Student: An arginine stands out on this site, a long charged side chain in a tail rich in alanine, glycine and proline. The target is 6-phosphogluconolactonase from Streptomyces, and the binder is a nanobody.

The target sequence is: MRFDLVHLGLGPDGHTASLVPRDPVLEVSDRLVALTTPYMGHQRMTLTYPALARAQQVLWLITGADKREPLSRLVAGDRSIPAGRVEAAASLVLADAAAGQGPARVDAQSPARP

The starting nanobody is: DVQLVESGGGLVQPGGSLRLSCAASGDIFGIDTFGWYRQAPGKQRELVATIYSSGSTNYADSVKGRFTISRDNAKNTVYLQMNSLRPEDTAVYYCNAKRYLGPYVYLMYWGQGTLVTVSS

In silico complex, binder last:
């Protein structure tokens, strides 16, 4: 089974889907869907990294100034955040101006475009 | 769509040289930058070198004077010539490509990586 395109958001802590930092779900490798540990009495269902790796393309939709830092890390391929561990050979990043004007611009040498 | 395939990694002695290749295929028209990144075990992925469509280049301080990024447009291949290799250069090296569609809108592509080990 393979997906053509997966739409993902980005949390201020660098999570995507319900792949939250420090949750054992980040290490699930044998299932496409898994439950997170409970938070305040509730578990969440999430696609796992193996499931996301079946996507041919990933679309990142990212808005808000609180996303500046994790967006720059995502663009740099930083695997220390959950979103950076999504293994997509191709992605499209759609960010608003608030998210795109971050102080941590790892790819700051991007060419100017008219 | 664009695919990036790295090659040329391997085991090399300190002081040695390797040339990495990144072959680009598919709809490569309009790629604005190619870059080499590396990730050592337990560390964040870091930018090593960038080549822009203008031909301009940029390097991380840790590799300046030792590494050279270049591009062969006829072969759609980007190279990283690595000289005077040190054990600290041991990492998986990844090719990256970006096409900018607007100020905050871009397509981004990664290869699967090639391992470079610098050891006696």
């Amino acid at each position: 089974m393979r997906f053509d395109l997966v739409h993902l958001g980005l949390g201020p802590d660098g999570h995507t889907a319900s792949l939250v930092p420090r949750d054992p779900v980040l290490e699930v490798s044998d299932r496409l869907v898994a439950l997170t540990t409970p938070y305040m009495g509730h578990q969440r269902m999430t696609l796992t990294y193996p499931a996301l790796a079946r996507a041919q393309q990933v679309l990142w939709l990212i808005t808000g100034a609180d996303k500046r830092e994790p967006l720059s890390r995502l663009v740099a391929g930083d695997r220390s955040i959950p979103a950076g561990r999504v293994e997509a050979a191709a992605s499209l990043v759609l960010a608003d101006a608030a998210a795109g004007q971050g102080p941590a611009r790892v790819d700051a040498q991007s060419p100017a475009r008219p | 769509d664009v695919q990036l395939v790295e090659s040329g990694g391997g085991l090399v002695q300190p002081g040695g040289s390797l040339r990495l290749s990144c072959a680009a295929s598919g709809d490569i028209f309009g790629i604005d930058t190619f870059g080499w990144y590396r990730q050592a075990p337990g560390k964040q992925r870091e930018l090593v070198a960038t080549i822009y469509s203008s031909g301009s280049t940029n390097y991380a301080d840790s590799v300046k004077g030792r590494f050279t990024i270049s591009r062969d447009n006829a072969k759609n291949t980007v190279y990283l010539q690595m000289n005077s290799l040190r054990p600290e250069d041991t990492a998986v090296y990844y090719c990256n490509a970006k096409r900018y569609l607007g100020p905050y809108v871009y397509l981004m592509y990664w290869g699967q990586g090639t391992l470079v080990t610098v050891s006696s």

How are the designs judged?

Tutor: Every outcome rests on a model's rating of a predicted interface, so structures and effects alike are computed, not measured. Each design is made from the baseline, the best design so far, and compared with it. Numbering runs sequentially along each chain, without an antibody scheme.

Student: What happens with Pro103 to Trp, in the binder's CDR3?

Tutor: It is predicted to bind more weakly. Neither it nor the starting nanobody settles into a reliable position on the target, so no contacts explain the difference. Proline stays.

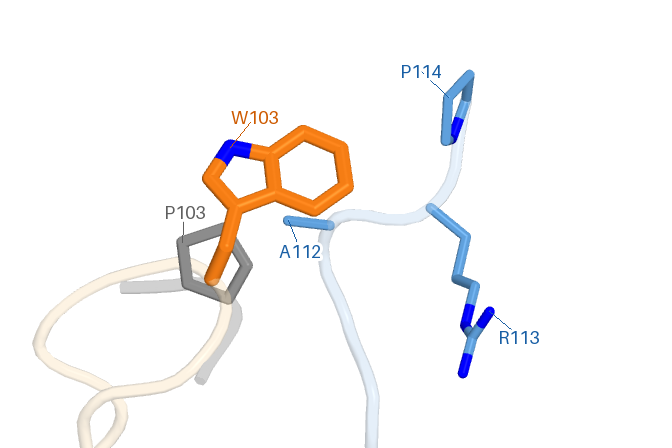
Binder Pro103 to Trp is shown with target Ala112, Arg113 and Pro114, the old side chain in gray, the new in orange and the target residues in blue. Each close-up shows one of several predicted models, with close polar atoms joined by dashes; only those that persist from model to model count as bonds in the text.

Student: And its neighbor, Tyr104 to Arg?

Tutor: Weaker binding is predicted again. An aromatic ring gives way to a flexible, positive side chain, but the binder's placement remains too uncertain to say why that matters.

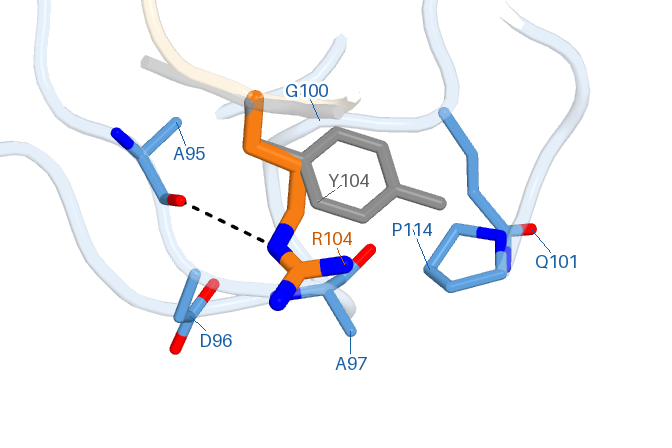
Binder Tyr104 to Arg is shown with target Ala95, Asp96, Ala97 and Gln101.

Student: What about Asp32 to Asn in CDR1, with Tyr106 to Arg in CDR3?

Tutor: The pair is predicted to bind more weakly. Both mutations make the binder more positive, but there is still no dependable interface to interpret. The starting sequence remains the baseline.

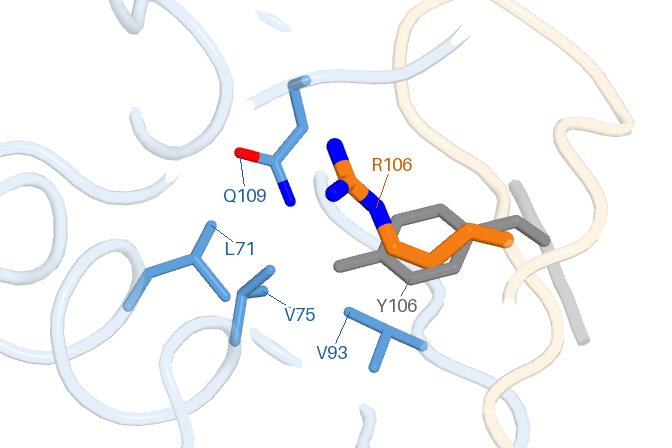
Binder Tyr106 to Arg is shown with target Leu71, Val75, Val93 and Gln109.

Student: How does Ser54 to Asp, in CDR2, fare?

Tutor: This design is predicted to bind more tightly and becomes the baseline. The nanobody now takes up a defined position, although Asp54 itself makes no consistent contact. Its negative charge might be attracted to target Arg105, but that is an inference.

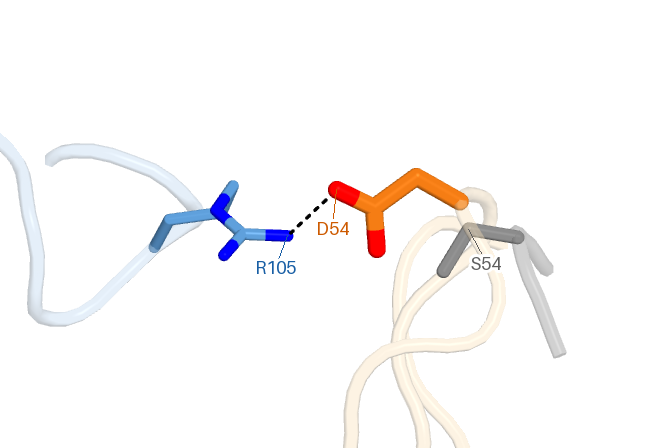
Binder Ser54 to Asp is shown with target Arg105.

Student: What do Gly102 to Ser and Val105 to Asn do in CDR3?

Tutor: Predicted binding is about the same, so neither is kept. Binder residue 102 has no lasting contact either way. Asn105 rests against target Leu94 as valine does, and its amide adds a hydrogen bond to the backbone of target Ala95. Meanwhile the binder shifts, and its framework Gln44 loses a hydrogen bond to target Ser80, so gain and loss may cancel.

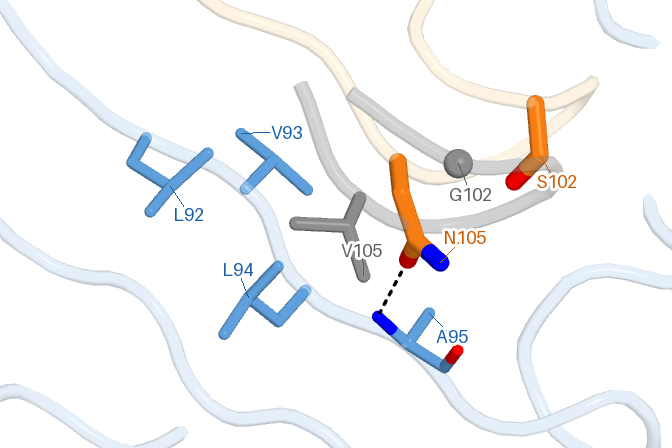
Binder Val105 to Asn and Gly102 to Ser are shown with target Leu92 through Ala95.

Student: Suppose the binder's Asp54 goes to Asn?

Tutor: Then it is predicted to bind more weakly, and Asp54 stays. Neither residue holds a steady contact, but the binder moves and its Tyr100 comes off target Pro103. Asparagine is nearly the same shape as aspartate but neutral, which suggests that the charge matters.

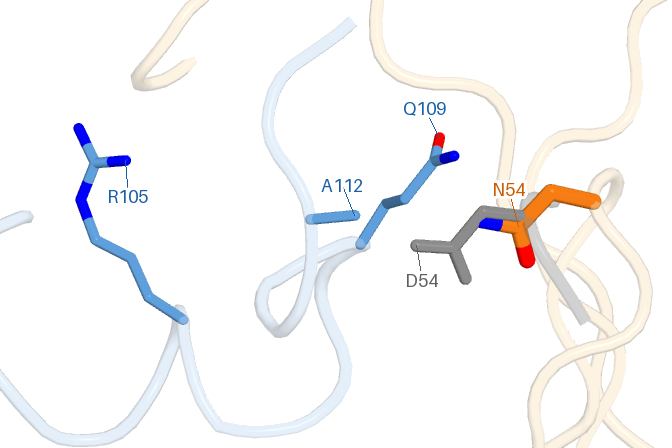
Binder Asp54 to Asn is shown with target Arg105, Gln109 and Ala112.

Student: What about Tyr100 to His with Pro103 to Gln, both in CDR3?

Tutor: The prediction is weaker binding, so both are dropped. Binder Tyr100 lies against target Pro103, while the binder's proline grazes target Gln101, Gly102 and Pro103. Neither replacement keeps a regular contact. Tyrosine rings often stack well on proline, so losing that pairing may hurt, though the mutations cannot be judged separately.

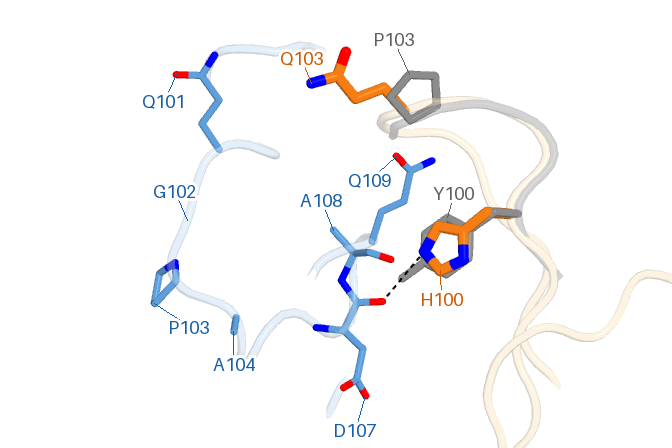
Binder Tyr100 to His and Pro103 to Gln are shown with target Gln101 through Ala104.

Student: And Ser56 to Ala in CDR2, with Tyr106 to Phe in CDR3?

Tutor: Together they are predicted to bind more tightly, and both join the baseline. Ser56 hydrogen-bonds to target Arg105, whereas alanine only brushes it. Phe106 keeps tyrosine's packing against target Val75 and Val93, along with the backbone hydrogen bond to Val93. Removing a hydroxyl may suit those nonpolar valines, but either mutation could be responsible.

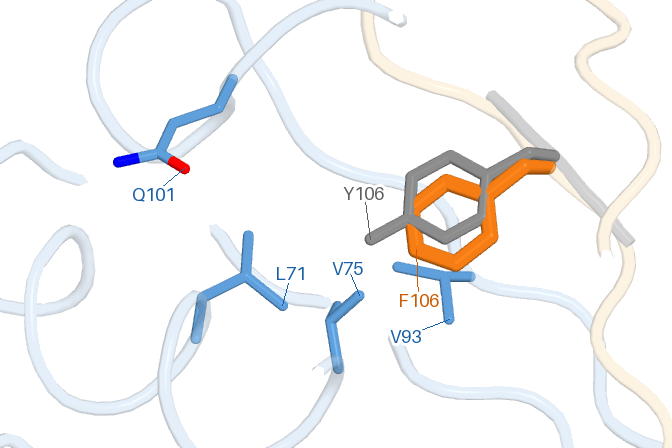
Binder Tyr106 to Phe is shown with target Leu71, Val75, Val93 and Gln101.

Student: What comes of Tyr52 to His in CDR2, with Phe106 to Leu?

Tutor: That design is predicted to bind more weakly and is set aside. Binder Tyr52 lies against target Arg105, as aromatic rings often do with arginine, but histidine hardly reaches it. Leu106 retains the contacts with target Val75 and Val93, including the backbone bond. The visible loss is at position 52, though the smaller leucine may also contribute.

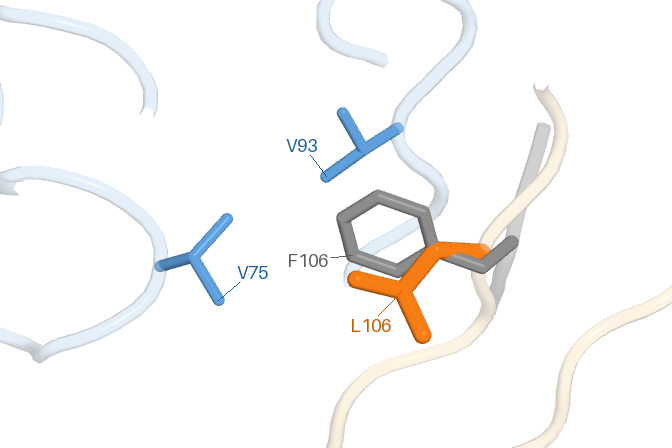
Binder Phe106 to Leu is shown with target Val75 and Val93.

Student: How about the binder's Tyr52 to Arg and Pro103 to Ser?

Tutor: Binding is predicted to weaken, so the baseline stands. Arg52 loses tyrosine's contact with target Arg105, plausibly because it lacks the ring and brings a like charge. At binder position 103, a backbone hydrogen bond with target Gly102 gives way to one with Arg105. The binder also shifts, breaking the salt bridge that the baseline's Asp54 now makes with Arg105 and pulling Tyr100 off target Pro103.

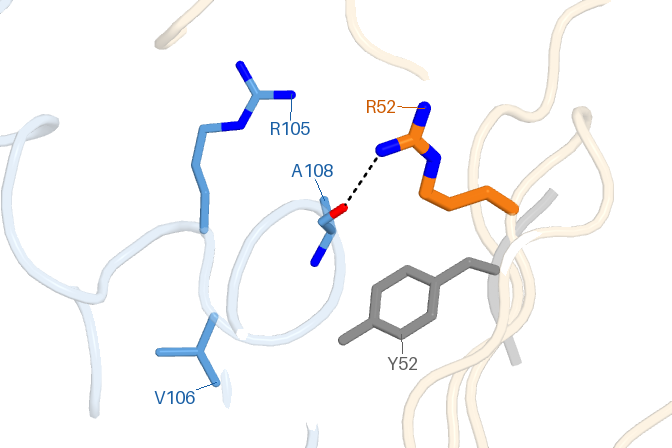
Binder Tyr52 to Arg is shown with target Arg105, Val106 and Ala108.

Student: What does Lys98 to Trp do, near the start of CDR3?

Tutor: It is predicted to bind more weakly, so lysine stays. Tryptophan keeps lysine's contact with target Val75 and reaches target Pro103, while binder Phe106 gains target Gln101 and Gly102. However, binder Tyr100 loses its place on that proline. The bulky ring may displace a more useful contact than those it adds.

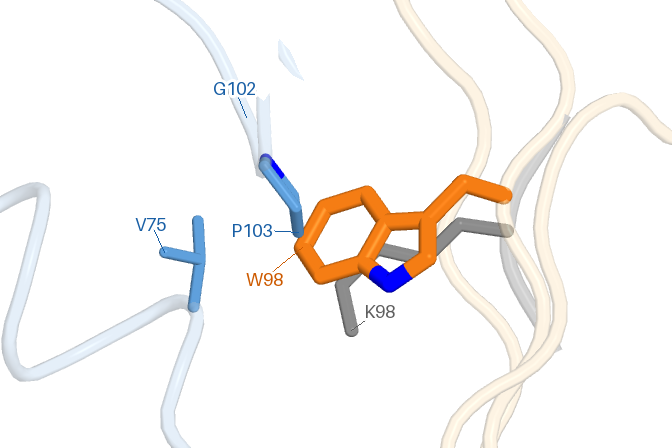
Binder Lys98 to Trp is shown with target Val75, Gly102 and Pro103.

Student: And Tyr52 to Gly, with Leu107 to Arg in CDR3?

Tutor: This pair is also predicted to bind more weakly and is discarded. Glycine has no side chain to lay against target Arg105, while Arg107 still meets target Leu92 but puts a charge beside it. The binder moves, losing the Asp54 salt bridge and Tyr100's contact with target Pro103. Each replacement of Tyr52 erodes its arginine contact, though each comes with another mutation.

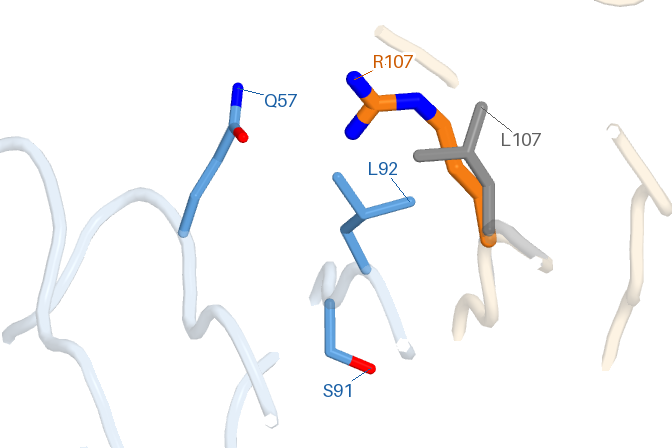
Binder Leu107 to Arg is shown with target Gln57, Ser91 and Leu92.

Student: What about the binder's Tyr104 to Leu, alone?

Tutor: Weaker binding is predicted, and tyrosine is retained. Its ring spreads over target Ala95, Asp96, Ala97, Gly100 and Gln101. Leucine keeps the backbone hydrogen bond with Ala95 and most of that packing, but misses Gln101. A broad, flat ring probably covers this loop better.

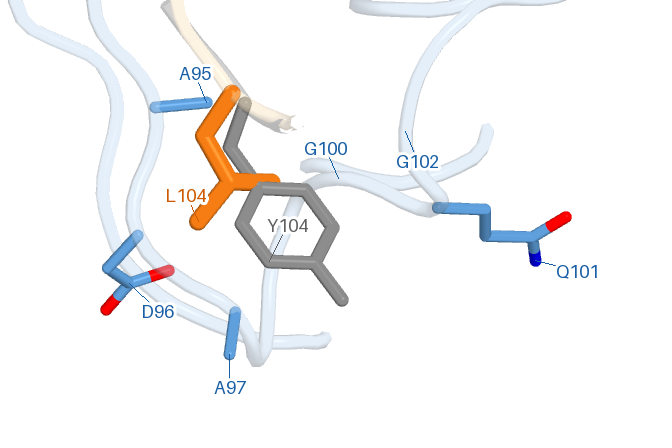
Binder Tyr104 to Leu is shown with target Ala95, Asp96, Ala97, Gly100 and Gln101.

Student: How do Lys98 to Tyr and Leu107 to Gln fare in CDR3?

Tutor: They leave predicted binding essentially unchanged and are not carried forward. Tyr98 keeps the contact with target Val75, hydrogen-bonds to its backbone and reaches target Pro103. Binder Phe106 gains target Gly102, and binder Met108 gains packing against target Ser91. But polar Gln107 only skims target Ser91 and Leu92, giving up leucine's nonpolar fit against Leu92, which may offset those gains.

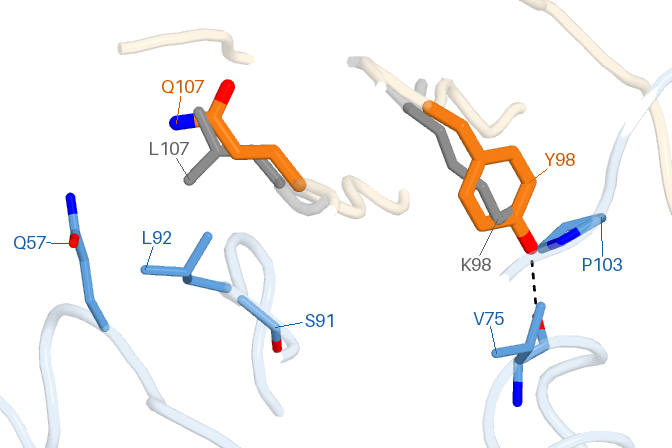
Binder Lys98 to Tyr and Leu107 to Gln are shown with target Val75, Ser91, Leu92 and Pro103.

Student: What about Gly102 to Ser with Met108 to Leu, in the same loop?

Tutor: The design is predicted to bind more tightly, and both mutations enter the baseline. Leu108 preserves methionine's backbone hydrogen bond with target Ser91 and adds packing against target Val75. Ser102 has no steady partner, although binder Tyr100 now also meets target Gly102. A better nonpolar fit for leucine is plausible, but serine could be influencing the loop's shape.

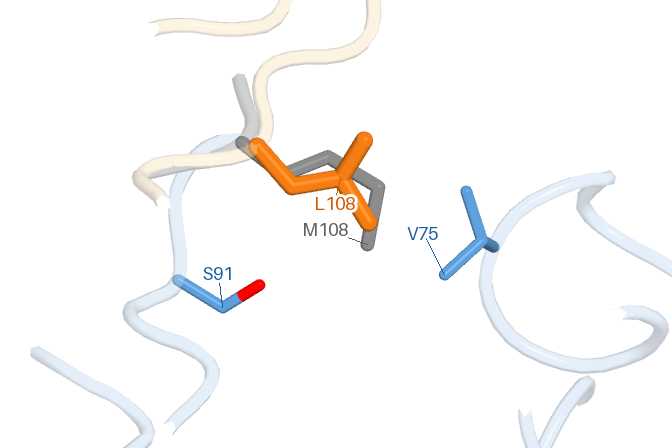
Binder Met108 to Leu is shown with target Val75 and Ser91.

Student: What does the binder's Pro103 to Trp do on this baseline?

Tutor: Here it is predicted to bind more tightly, and it is kept. Proline only grazes target Gly102 and Pro103, whereas the large indole ring presses against both, plus target Val106, Ala112, Arg113 and Pro114. Binder Asp54 and Ala56 also close in on target Arg105, though Asp54 nears the like charge of target Asp107. The same mutation is unfavorable in the starting nanobody, so tryptophan may help only once the binder is positioned to use it.

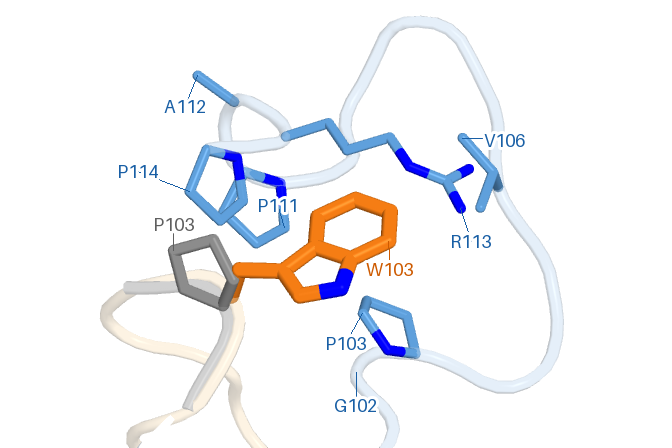
Binder Pro103 to Trp is shown with target Gly102, Pro103, Val106 and Pro111 through Pro114.

Student: And the binder's Tyr104 to His, with Leu108 to Ile?

Tutor: That design is predicted to bind far more weakly and is dropped. In the baseline, Tyr104 covers its target loop and now target Pro114 too, Leu108 sits against target Val75, and both make backbone hydrogen bonds. With a smaller ring and a differently branched side chain, the binder has no reliable placement, so the cause cannot be traced to either.

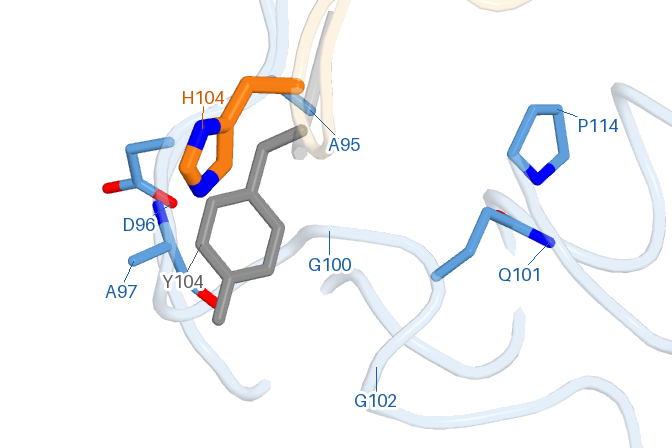
Binder Tyr104 to His is shown with target Ala95, Asp96, Ala97, Gln101 and Pro114.

Student: What if those mutations are Tyr104 to Ile and Leu108 to Gly?

Tutor: Much weaker binding is predicted here too, and the baseline holds. Isoleucine removes the ring that covers the target loop, and glycine removes the side chain that meets target Val75. The placement again becomes uncertain, suggesting that one or both positions help anchor CDR3.

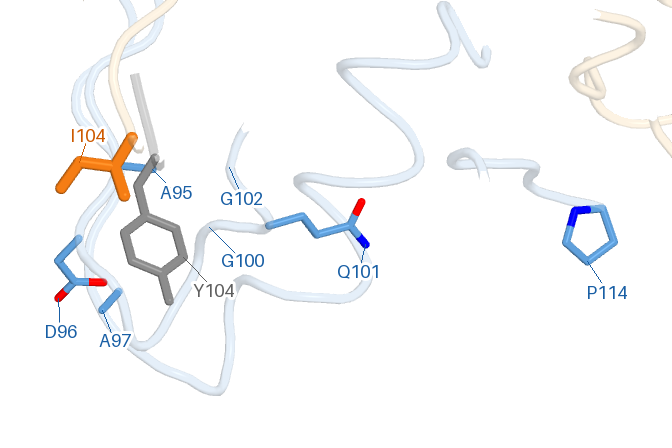
Binder Tyr104 to Ile is shown with target Ala95, Asp96, Ala97, Gln101 and Pro114.

Student: How does the binder's Val105 to Asn do by itself?

Tutor: It is predicted to bind about as tightly as the baseline, so valine stays. Both residues rest on target Leu94. Asparagine gains a hydrogen bond to the backbone of target Ala95, but binder Tyr104 loses its own to that residue, which looks like an even trade.

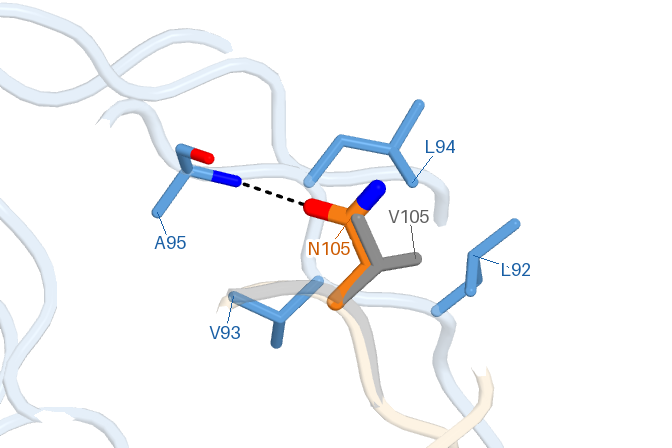
Binder Val105 to Asn is shown with target Leu92 through Ala95.

Student: Which design is best overall?

Tutor: The one carrying Ser54 to Asp, Ser56 to Ala, Gly102 to Ser, Pro103 to Trp, Tyr106 to Phe and Met108 to Leu. It is predicted to bind far more tightly than the start, with a confidently modelled interface.

Its sequence is: DVQLVESGGGLVQPGGSLRLSCAASGDIFGIDTFGWYRQAPGKQRELVATIYSDGATNYADSVKGRFTISRDNAKNTVYLQMNSLRPEDTAVYYCNAKRYLSWYVFLLYWGQGTLVTVSS

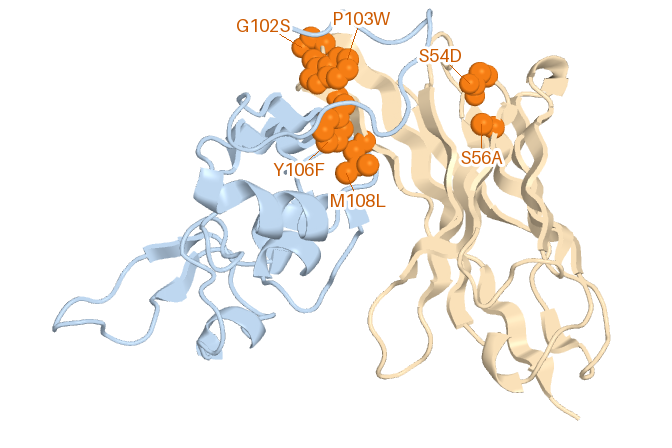
The whole complex is shown with the target in pale blue, the binder in pale orange and the side chains that differ from the start as orange spheres.

Student: So what does this target want from a binder?

Tutor: The predictions favor a CDR3 that runs along the target's strand, with binder Tyr104, Phe106 and Leu108 making backbone hydrogen bonds to target Ala95, Val93 and Ser91. Framework Trp110 continues that pairing at target Ala89. The favored side chains are tyrosine at 104 and nonpolar ones at 106 to 108, covering target Val75, Leu92 and Val93. Binder position 105 accepts valine or asparagine.

Against the target's tail, they favor large rings at binder positions 100 and 103, the latter once the binder is seated. Around target Arg105, they favor binder Tyr52 and a negative charge at 54.

They argue against replacing Tyr104, neutralizing Asp54 or putting tryptophan at 98. Less certainly, because those mutations come in pairs, they also discourage replacing Tyr52 or Tyr100. Extra contacts alone are a poor guide, since every design that pulls binder Tyr100 off target Pro103 is predicted to bind more weakly, even when it gains contacts elsewhere.